The binder, a nanobody, covers a patch of its target built mostly from one helix and the loop leading into it, with a second, lysine-rich stretch alongside. The target is the regulatory protein GemA from Clostridiaceae, possibly only one domain of it. Every structure and outcome here is computed, not measured, so statements about binding are predictions rather than experimental findings.

Target sequence: MMKMNKLSSGQIKKIYASAKELQLDNDLLHTFIFNIVGREHISELTSYEANQVIDELEYKKTGVRKQPYRSNMATDDQIYKIHALERELGWSDNPKRLKGFMRKYCKTDNEKWLTFDKASNLIEALKKVIAREERKVAAQN

Starting binder sequence: EVQLVESGGGLVQTGDSLRLSCAASGSTLSDYLAAWFRQAPGKQRELVARVNIGGSTSYADFAKVRFTISRDTAKQTVYLQMSSLRPEDTAVYYCAVIVRYGGYWGQGTQVTVSS

Binder residues are numbered straight along the chain, not by an antibody scheme. On the target, Leu24, Leu28 and Phe32 form a greasy strip, flanked by acidic Asp25 and Asp27 at one end and by Phe34 and Asn35 at the other. Tyr59 to Gly63 make up the second stretch. In the starting model, the binder's Ile98 lies on the greasy strip, Arg45 forms salt bridges with Asp25 and Asp27, and Trp105 hydrogen-bonds to Asp25. This design is the first incumbent; each round tests mutations on the incumbent of the moment.

## Round 1: A35L/S58T

**Problem.** Ala35, in CDR1, only grazes the target's Thr31. Ser58, in CDR2, rests against Phe34. Does A35L/S58T do anything to binding at all?

**Solution.** Yes, it is predicted to weaken it, by a wide margin, and the incumbent stays. The model offers no trustworthy docked arrangement for the variant, so there are no new contacts to read. Both mutations add bulk, which may crowd the interface, but the round cannot say which one matters.

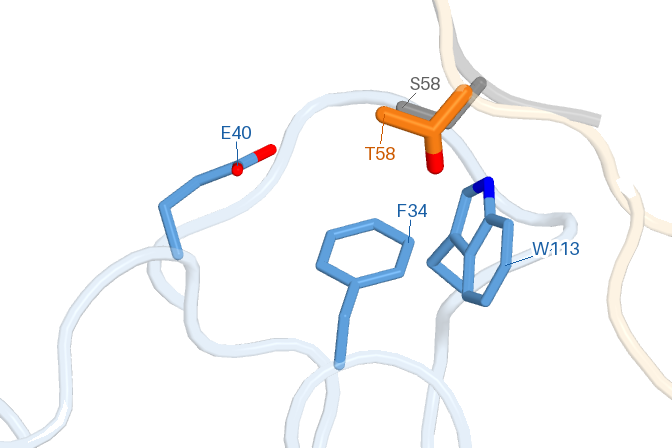
Close-up of S58T laid onto the earlier design's pose, with the old side chain in gray, the new one in orange and the target's Phe34, Glu40 and Trp113 in blue. These views use one predicted model apiece and draw its polar contacts as dashes; some don't hold up in repeat predictions, and the text doesn't count them.

## Round 2: I98F/Y104E

**Problem.** Ile98, in CDR3, sits against the target's Leu24, Leu28, Thr31 and Phe32. Tyr104, in the same loop, lightly touches Leu28. Is I98F/Y104E likely to strengthen binding?

**Solution.** No, it probably weakens it, and the predicted drop is large. The incumbent is kept. No reliable pose emerges for the pair. Glutamate would bring a negative charge close to a leucine, a plausible cost, though the larger Phe98 could be equally to blame.

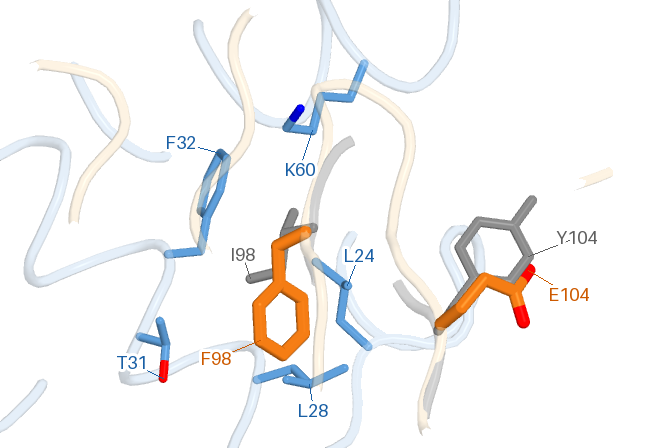
Close-up of I98F/Y104E laid onto the earlier design's pose, with the target's Leu24, Leu28, Thr31, Phe32 and Lys60.

## Round 3: I98L

**Problem.** Now position 98 changes alone. Ile98 still meets Leu24, Leu28, Thr31 and Phe32, and leucine has the same number of carbons, branched differently. Say whether I98L raises binding.

**Solution.** It doesn't; predicted binding falls sharply, and the incumbent is unchanged. The model cannot place the variant with confidence. Since size and greasiness barely change, the likely culprit is side-chain shape.

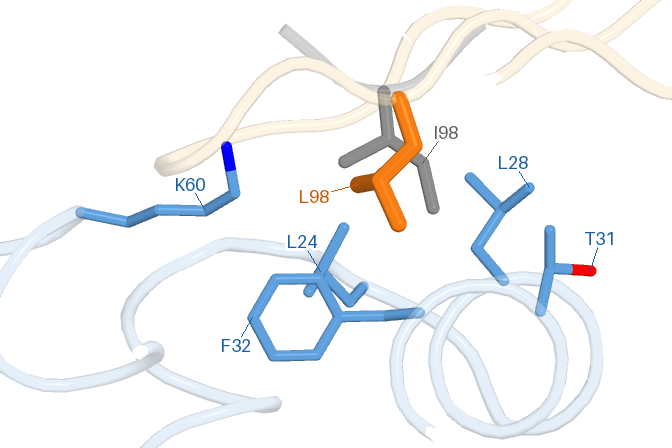
Close-up of I98L laid onto the earlier design's pose, with the target's Leu24, Leu28, Thr31, Phe32 and Lys60.

## Round 4: G102A

**Problem.** Gly102, in CDR3, comes lightly up against the target's Leu22 and Leu24. Alanine adds a single methyl group. State whether G102A is favourable or unfavourable for binding.

**Solution.** Unfavourable, by a large predicted margin, so the incumbent remains. The docked position becomes uncertain, and no contact can be assigned to Ala102. Perhaps this spot needs a residue with no side chain, for want of room or for the loop's flexibility.

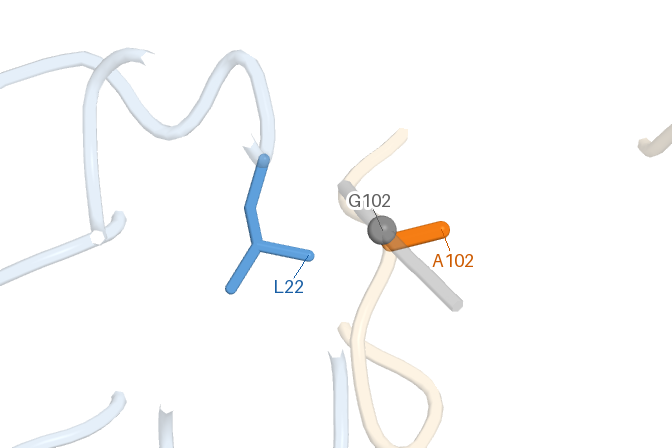
Close-up of G102A laid onto the earlier design's pose, with the target's Leu22.

## Round 5: S58V/G103Y

**Problem.** Ser58 in CDR2 leans on the target's Phe34, while Gly103 in CDR3 lies lightly near Leu22, Leu24 and Leu28. Answer with up, down, or flat: how does the S58V/G103Y variant affect binding?

**Solution.** Down, and far down, in the prediction. The incumbent holds. The model gives no dependable arrangement. Tyrosine is much larger than glycine and may not fit beside the leucines, but S58V changes too, so the blame stays shared.

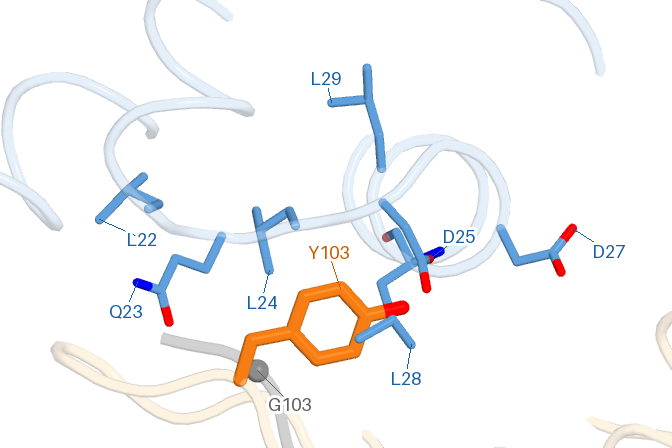
Close-up of G103Y laid onto the earlier design's pose, with the target's Leu22 to Asp25 and Asp27 to Leu29.

## Round 6: L33K/Y101W

**Problem.** Leu33, in CDR1, sits against the target's Phe32 and Asn35. Tyr101, in CDR3, makes light contact with Leu22 and Lys60. Determine whether binding rises after L33K/Y101W.

**Solution.** No, it is predicted to fall, and heavily. The incumbent carries on. Again the variant has no settled pose. Lysine puts a charge where a greasy side chain met Phe32, a likely problem, although the effect of Y101W is not isolated.

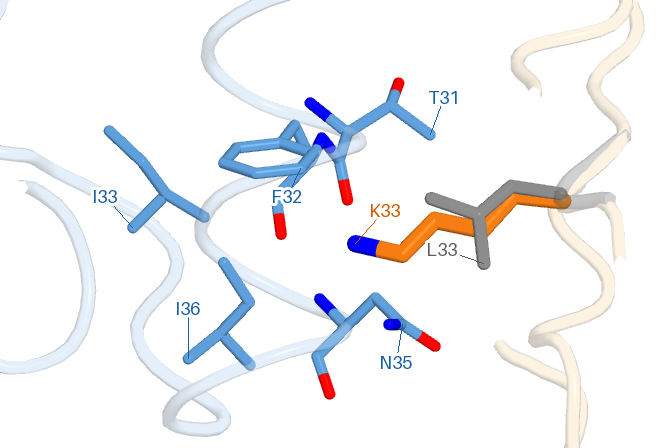
Close-up of L33K laid onto the earlier design's pose, with the target's Thr31, Phe32, Ile33, Asn35 and Ile36.

## Round 7: G54Y/R100F

**Problem.** Gly54, in CDR2, has no steady contact with the target. Arg100, in CDR3, lies against Gly63. Does G54Y/R100F do anything to binding at all?

**Solution.** Yes, it is predicted to strengthen it, and the double mutant becomes the incumbent. Phe100 now reaches Tyr59 and Lys60 as well as Gly63. Nearby, the backbone of Asp31 hydrogen-bonds to Lys60, Tyr101 pairs with Lys60 backbone to backbone, and Tyr101 also packs against Lys61. Ile98 loses Thr31. An aromatic ring probably suits Tyr59 better than a charged arginine does. Tyr54 still has no steady contact, but its share in the gain is untested.

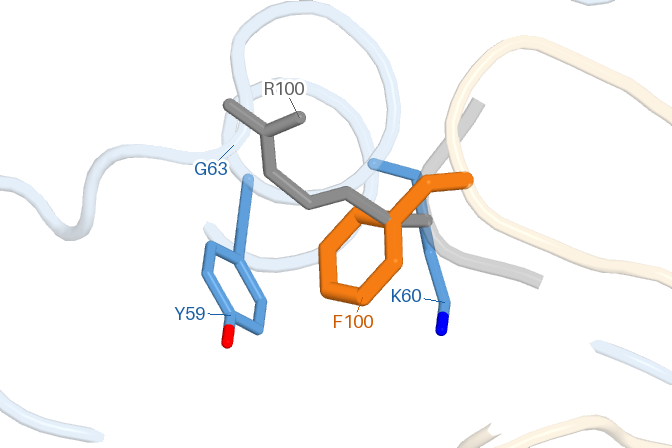
Close-up of R100F, with the target's Tyr59, Lys60 and Gly63.

## Round 8: N52Y

**Problem.** Asn52, in CDR2, packs against the target's Asn35. Is N52Y likely to strengthen binding?

**Solution.** No, it probably weakens it, and the incumbent stays. Yet Tyr52 touches both Phe34 and Asn35, and neighbouring Arg50 gains a hydrogen bond to Thr31. The contacts do not explain the loss; on paper they look richer.

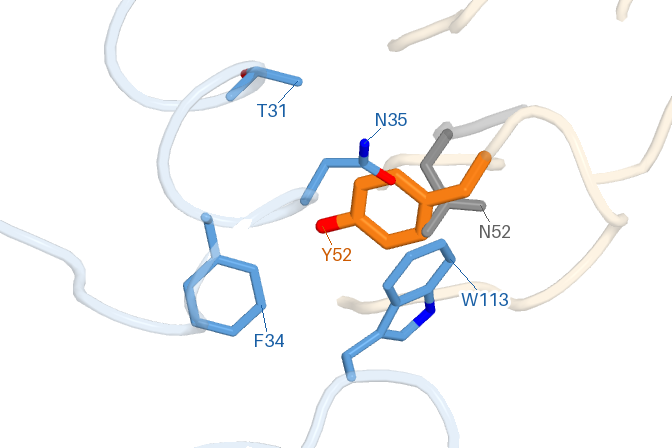
Close-up of N52Y, with the target's Thr31, Phe34, Asn35 and Trp113.

## Round 9: L33D/R50L

**Problem.** Leu33 packs against the target's Phe32 and Asn35. Arg50, in CDR2, packs against Thr31 and Phe34 and forms a salt bridge with Glu40. Say whether L33D/R50L raises binding.

**Solution.** It doesn't; it is predicted to lower it greatly, so the incumbent is retained. The model finds no convincing pose. Aspartate places a charge where leucine met Phe32, a probable penalty, but the round cannot separate it from the change at 50.

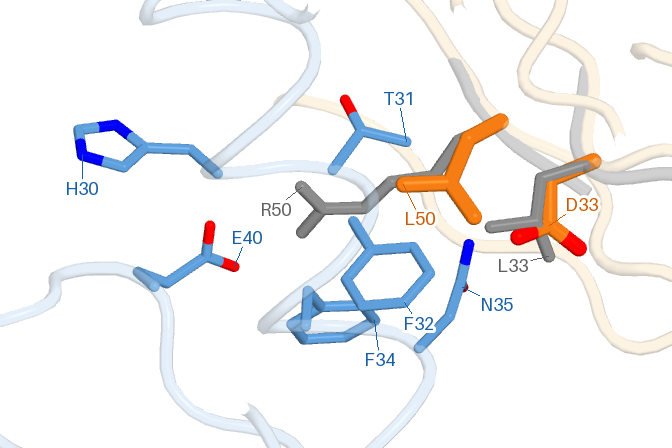
Close-up of L33D/R50L laid onto the earlier design's pose, with the target's His30, Thr31, Phe32, Phe34, Asn35 and Glu40.

## Round 10: I98L/F100L

**Problem.** In the incumbent, Ile98 packs against the target's Leu24, Leu28 and Phe32, and Phe100 against Tyr59, Lys60 and Gly63. State whether I98L/F100L is favourable or unfavourable for binding.

**Solution.** Unfavourable, with a large predicted loss, and the incumbent does not change. The docked position is too uncertain to read. I98L was costly alone on the starting design, so it may account for much of this; what F100L adds is unknown.

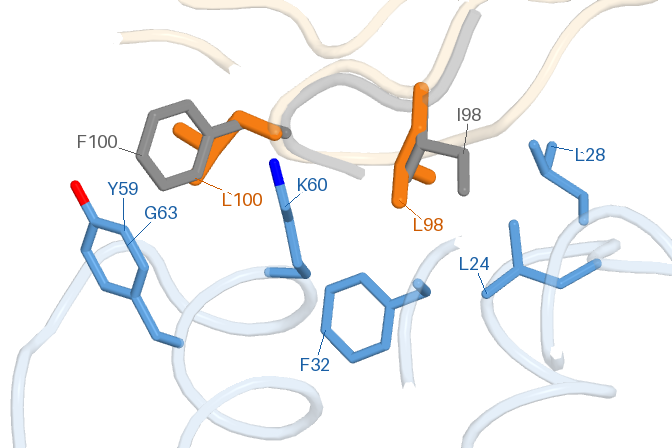
Close-up of I98L/F100L, with the target's Leu24, Leu28, Phe32, Tyr59, Lys60 and Gly63.

## Round 11: S56V/I98L

**Problem.** Ser56, in CDR2, has no lasting contact with the target, whereas Ile98 covers Leu24, Leu28 and Phe32. Answer with up, down, or flat: how does the S56V/I98L variant affect binding?

**Solution.** Down, by a wide predicted margin; the incumbent survives. No firm pose is available. The leucine at 98 is again the natural suspect given its result alone, and S56V cannot be judged from this pair.

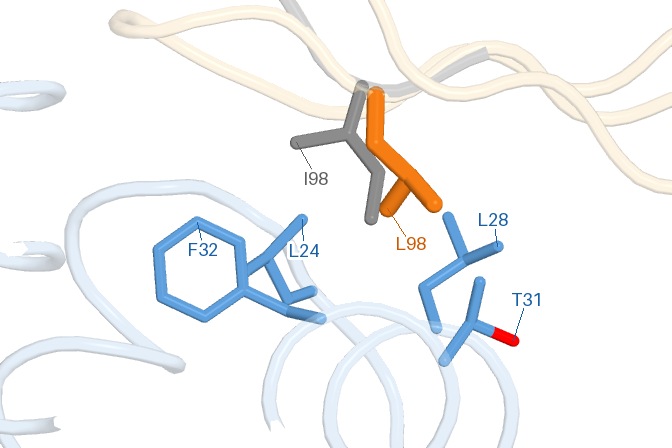
Close-up of I98L laid onto the earlier design's pose, with the target's Leu24, Leu28, Thr31 and Phe32.

## Round 12: V97K/G103P

**Problem.** Val97, in CDR3, brushes the target's Leu28. Gly103 now shares a backbone-to-backbone hydrogen bond with Leu22. Determine whether binding rises after V97K/G103P.

**Solution.** No, it is predicted to fall a long way, and the incumbent stands. The model does not commit to a binding arrangement. Lysine would carry a charge towards a leucine, which may hurt, but the rigid proline could matter just as much.

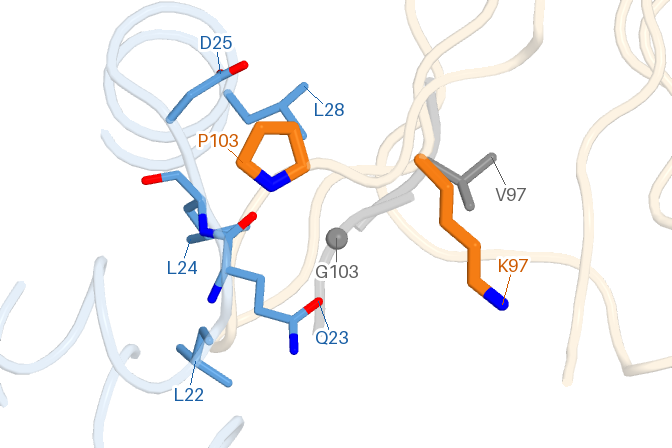
Close-up of V97K/G103P laid onto the earlier design's pose, with the target's Leu22, Gln23, Leu24, Asp25 and Leu28.

## Round 13: R50S

**Problem.** Arg50 packs against the target's Thr31 and Phe34 and holds a salt bridge with Glu40. Serine is too short to keep all of that. Does R50S do anything to binding at all?

**Solution.** Yes, it is predicted to strengthen it, and R50S joins the incumbent. Ser50 hydrogen-bonds to Asn35, and Phe37 in the framework now packs against Leu28 too, while Leu33 lets go of Phe32. A small polar side chain seems to suit Asn35, though the contacts alone do not show why this outweighs a lost salt bridge.

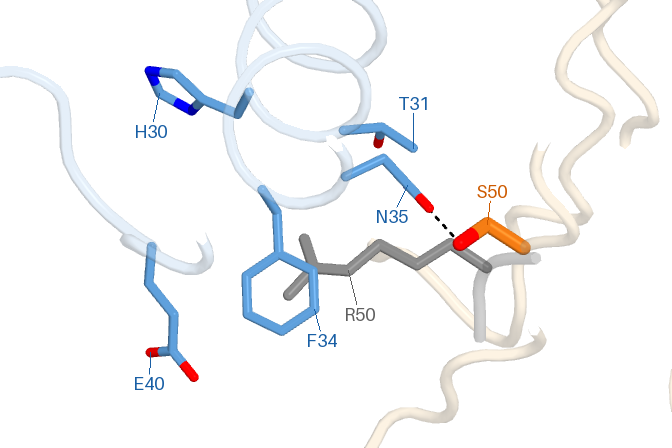
Close-up of R50S, with the target's His30, Thr31, Phe34, Asn35 and Glu40.

## Round 14: I53V/S56F

**Problem.** Ile53 and Ser56, both in CDR2, have no steady contact with the target. Is I53V/S56F likely to strengthen binding?

**Solution.** Yes, likely, and the pair is carried forward in a new incumbent. Val53 comes just within reach of Lys60, and Phe56 just within reach of Asn35. Such faint contacts do not really account for the gain, and neither mutation can claim it alone.

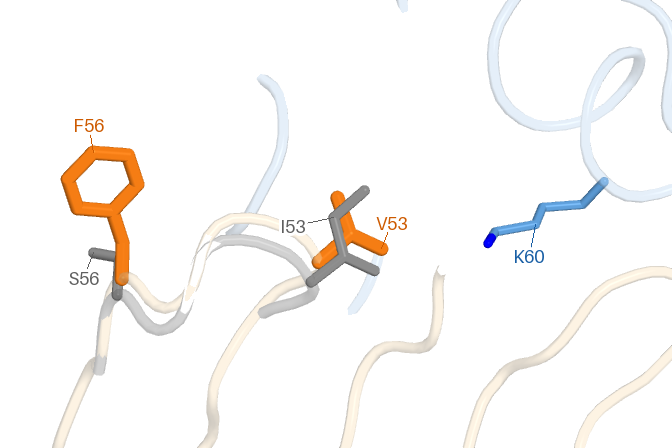
Close-up of I53V/S56F, with the target's Lys60.

## Round 15: F56R/Y104F

**Problem.** Phe56 lightly touches the target's Asn35, and Tyr104 lightly touches Leu28. Say whether F56R/Y104F raises binding.

**Solution.** It doesn't; it is predicted to lower it, and the incumbent remains. Arg56 packs against Asn35 and hydrogen-bonds with it through both backbone and side chain. Asp31 gains a hydrogen bond to Tyr59 and packs against it, and Leu33 regains Phe32. Against that, Phe104 has no steady contact, Asn52 loses Asn35, Ala96 loses Leu28, and Gly103 loses its backbone bond with Leu22. The losses perhaps outweigh the gains, with the two mutations inseparable.

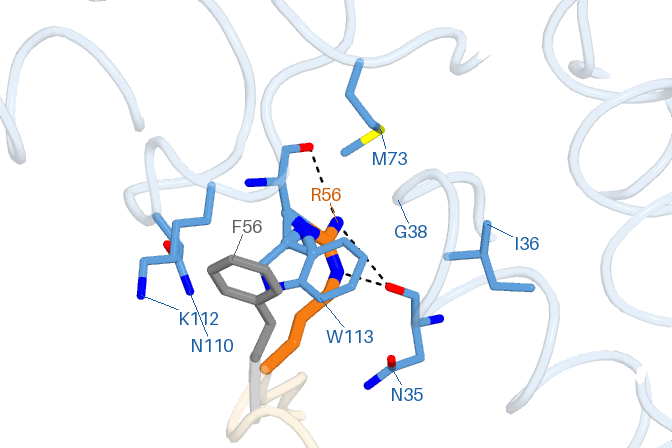
Close-up of F56R, the old binder laid onto the new pose, with the target's Asn35, Ile36, Gly38, Met73, Asn110, Lys112 and Trp113.

## Round 16: G102Y

**Problem.** Gly102 sits lightly near the target's Leu22 and Leu24. Tyrosine offers a large ring with a hydroxyl. State whether G102Y is favourable or unfavourable for binding.

**Solution.** Unfavourable, by a large predicted margin, so the incumbent is kept. Tyr102 does pack against Gln23, but that contact evidently does not compensate. With G102A also costly, the likeliest reading is that any side chain here is unwelcome.

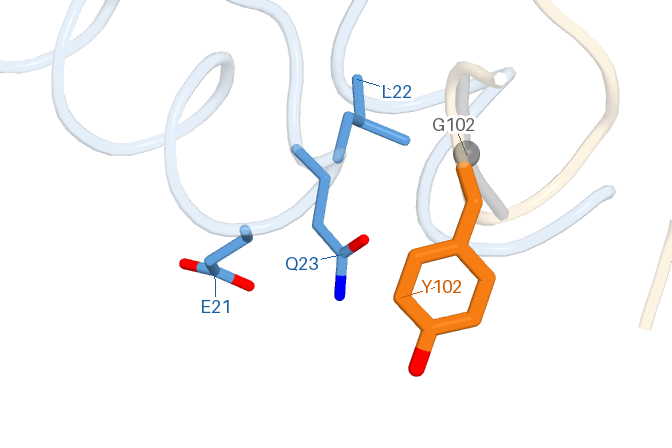
Close-up of G102Y, with the target's Glu21, Leu22 and Gln23.

## Round 17: S50T/G103K

**Problem.** Ser50 hydrogen-bonds to the target's Asn35, and Gly103 shares a backbone hydrogen bond with Leu22. Answer with up, down, or flat: how does the S50T/G103K variant affect binding?

**Solution.** Down, very much so in the prediction, and the incumbent is untouched. The variant has no believable pose. Lysine is long and charged where glycine sat among leucines, which may be the trouble, but S50T is not cleared.

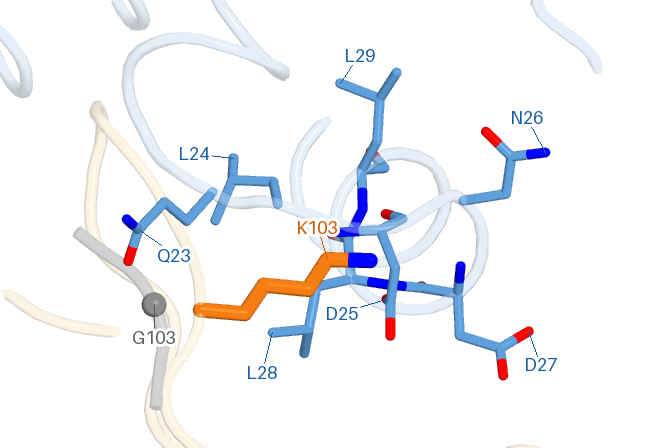
Close-up of G103K laid onto the earlier design's pose, with the target's Gln23 to Leu29.

## The best design, and what this target wants

The overall best is the incumbent from round 14, the start plus G54Y, R100F, R50S, I53V and S56F. It is predicted to bind far better than the start, with a confidently modelled interface.

Final binder sequence: EVQLVESGGGLVQTGDSLRLSCAASGSTLSDYLAAWFRQAPGKQRELVASVNVYGFTSYADFAKVRFTISRDTAKQTVYLQMSSLRPEDTAVYYCAVIVFYGGYWGQGTQVTVSS

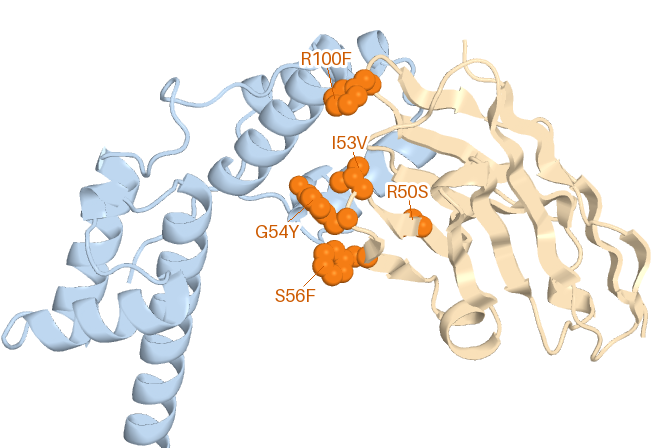
The whole final complex, with the target in pale blue, the binder in pale orange and the side chains that differ from the start as orange spheres.

The predictions favor a snug, greasy CDR3 centre. Position 98 wants isoleucine over Leu24, Leu28 and Phe32: leucine fails alone, and phenylalanine fails in a pair. Position 102 wants glycine, since both alanine and tyrosine cost heavily alone. Glycine also looks best at 103, beside Leu22, though its replacements were all tested with a partner.

Towards Tyr59, Lys60 and Gly63, an aromatic residue at 100 is favored, with the caution that R100F arrived with G54Y. Near Asn35, small polar residues do well: serine at 50 beats arginine alone, and asparagine at 52 beats tyrosine. At 33, leucine is the safer choice; lysine and aspartate both sit in losing pairs. Serine at 58, against Phe34, likewise has no successful replacement, though threonine and valine were never tried alone. Phenylalanine at 56 belongs to a favored pair, but its own share is unknown.

At the acidic end, Arg45 pairs with Asp25 and Asp27, and Trp105 hydrogen-bonds to Asp25. Neither was varied, so keeping them is prudent rather than proven. The things to avoid are side chains at 102, reshaping at 98, and, more tentatively, charges facing the leucines and Phe32. Extra contacts are no guarantee either: N52Y gained some and was still predicted to bind less well.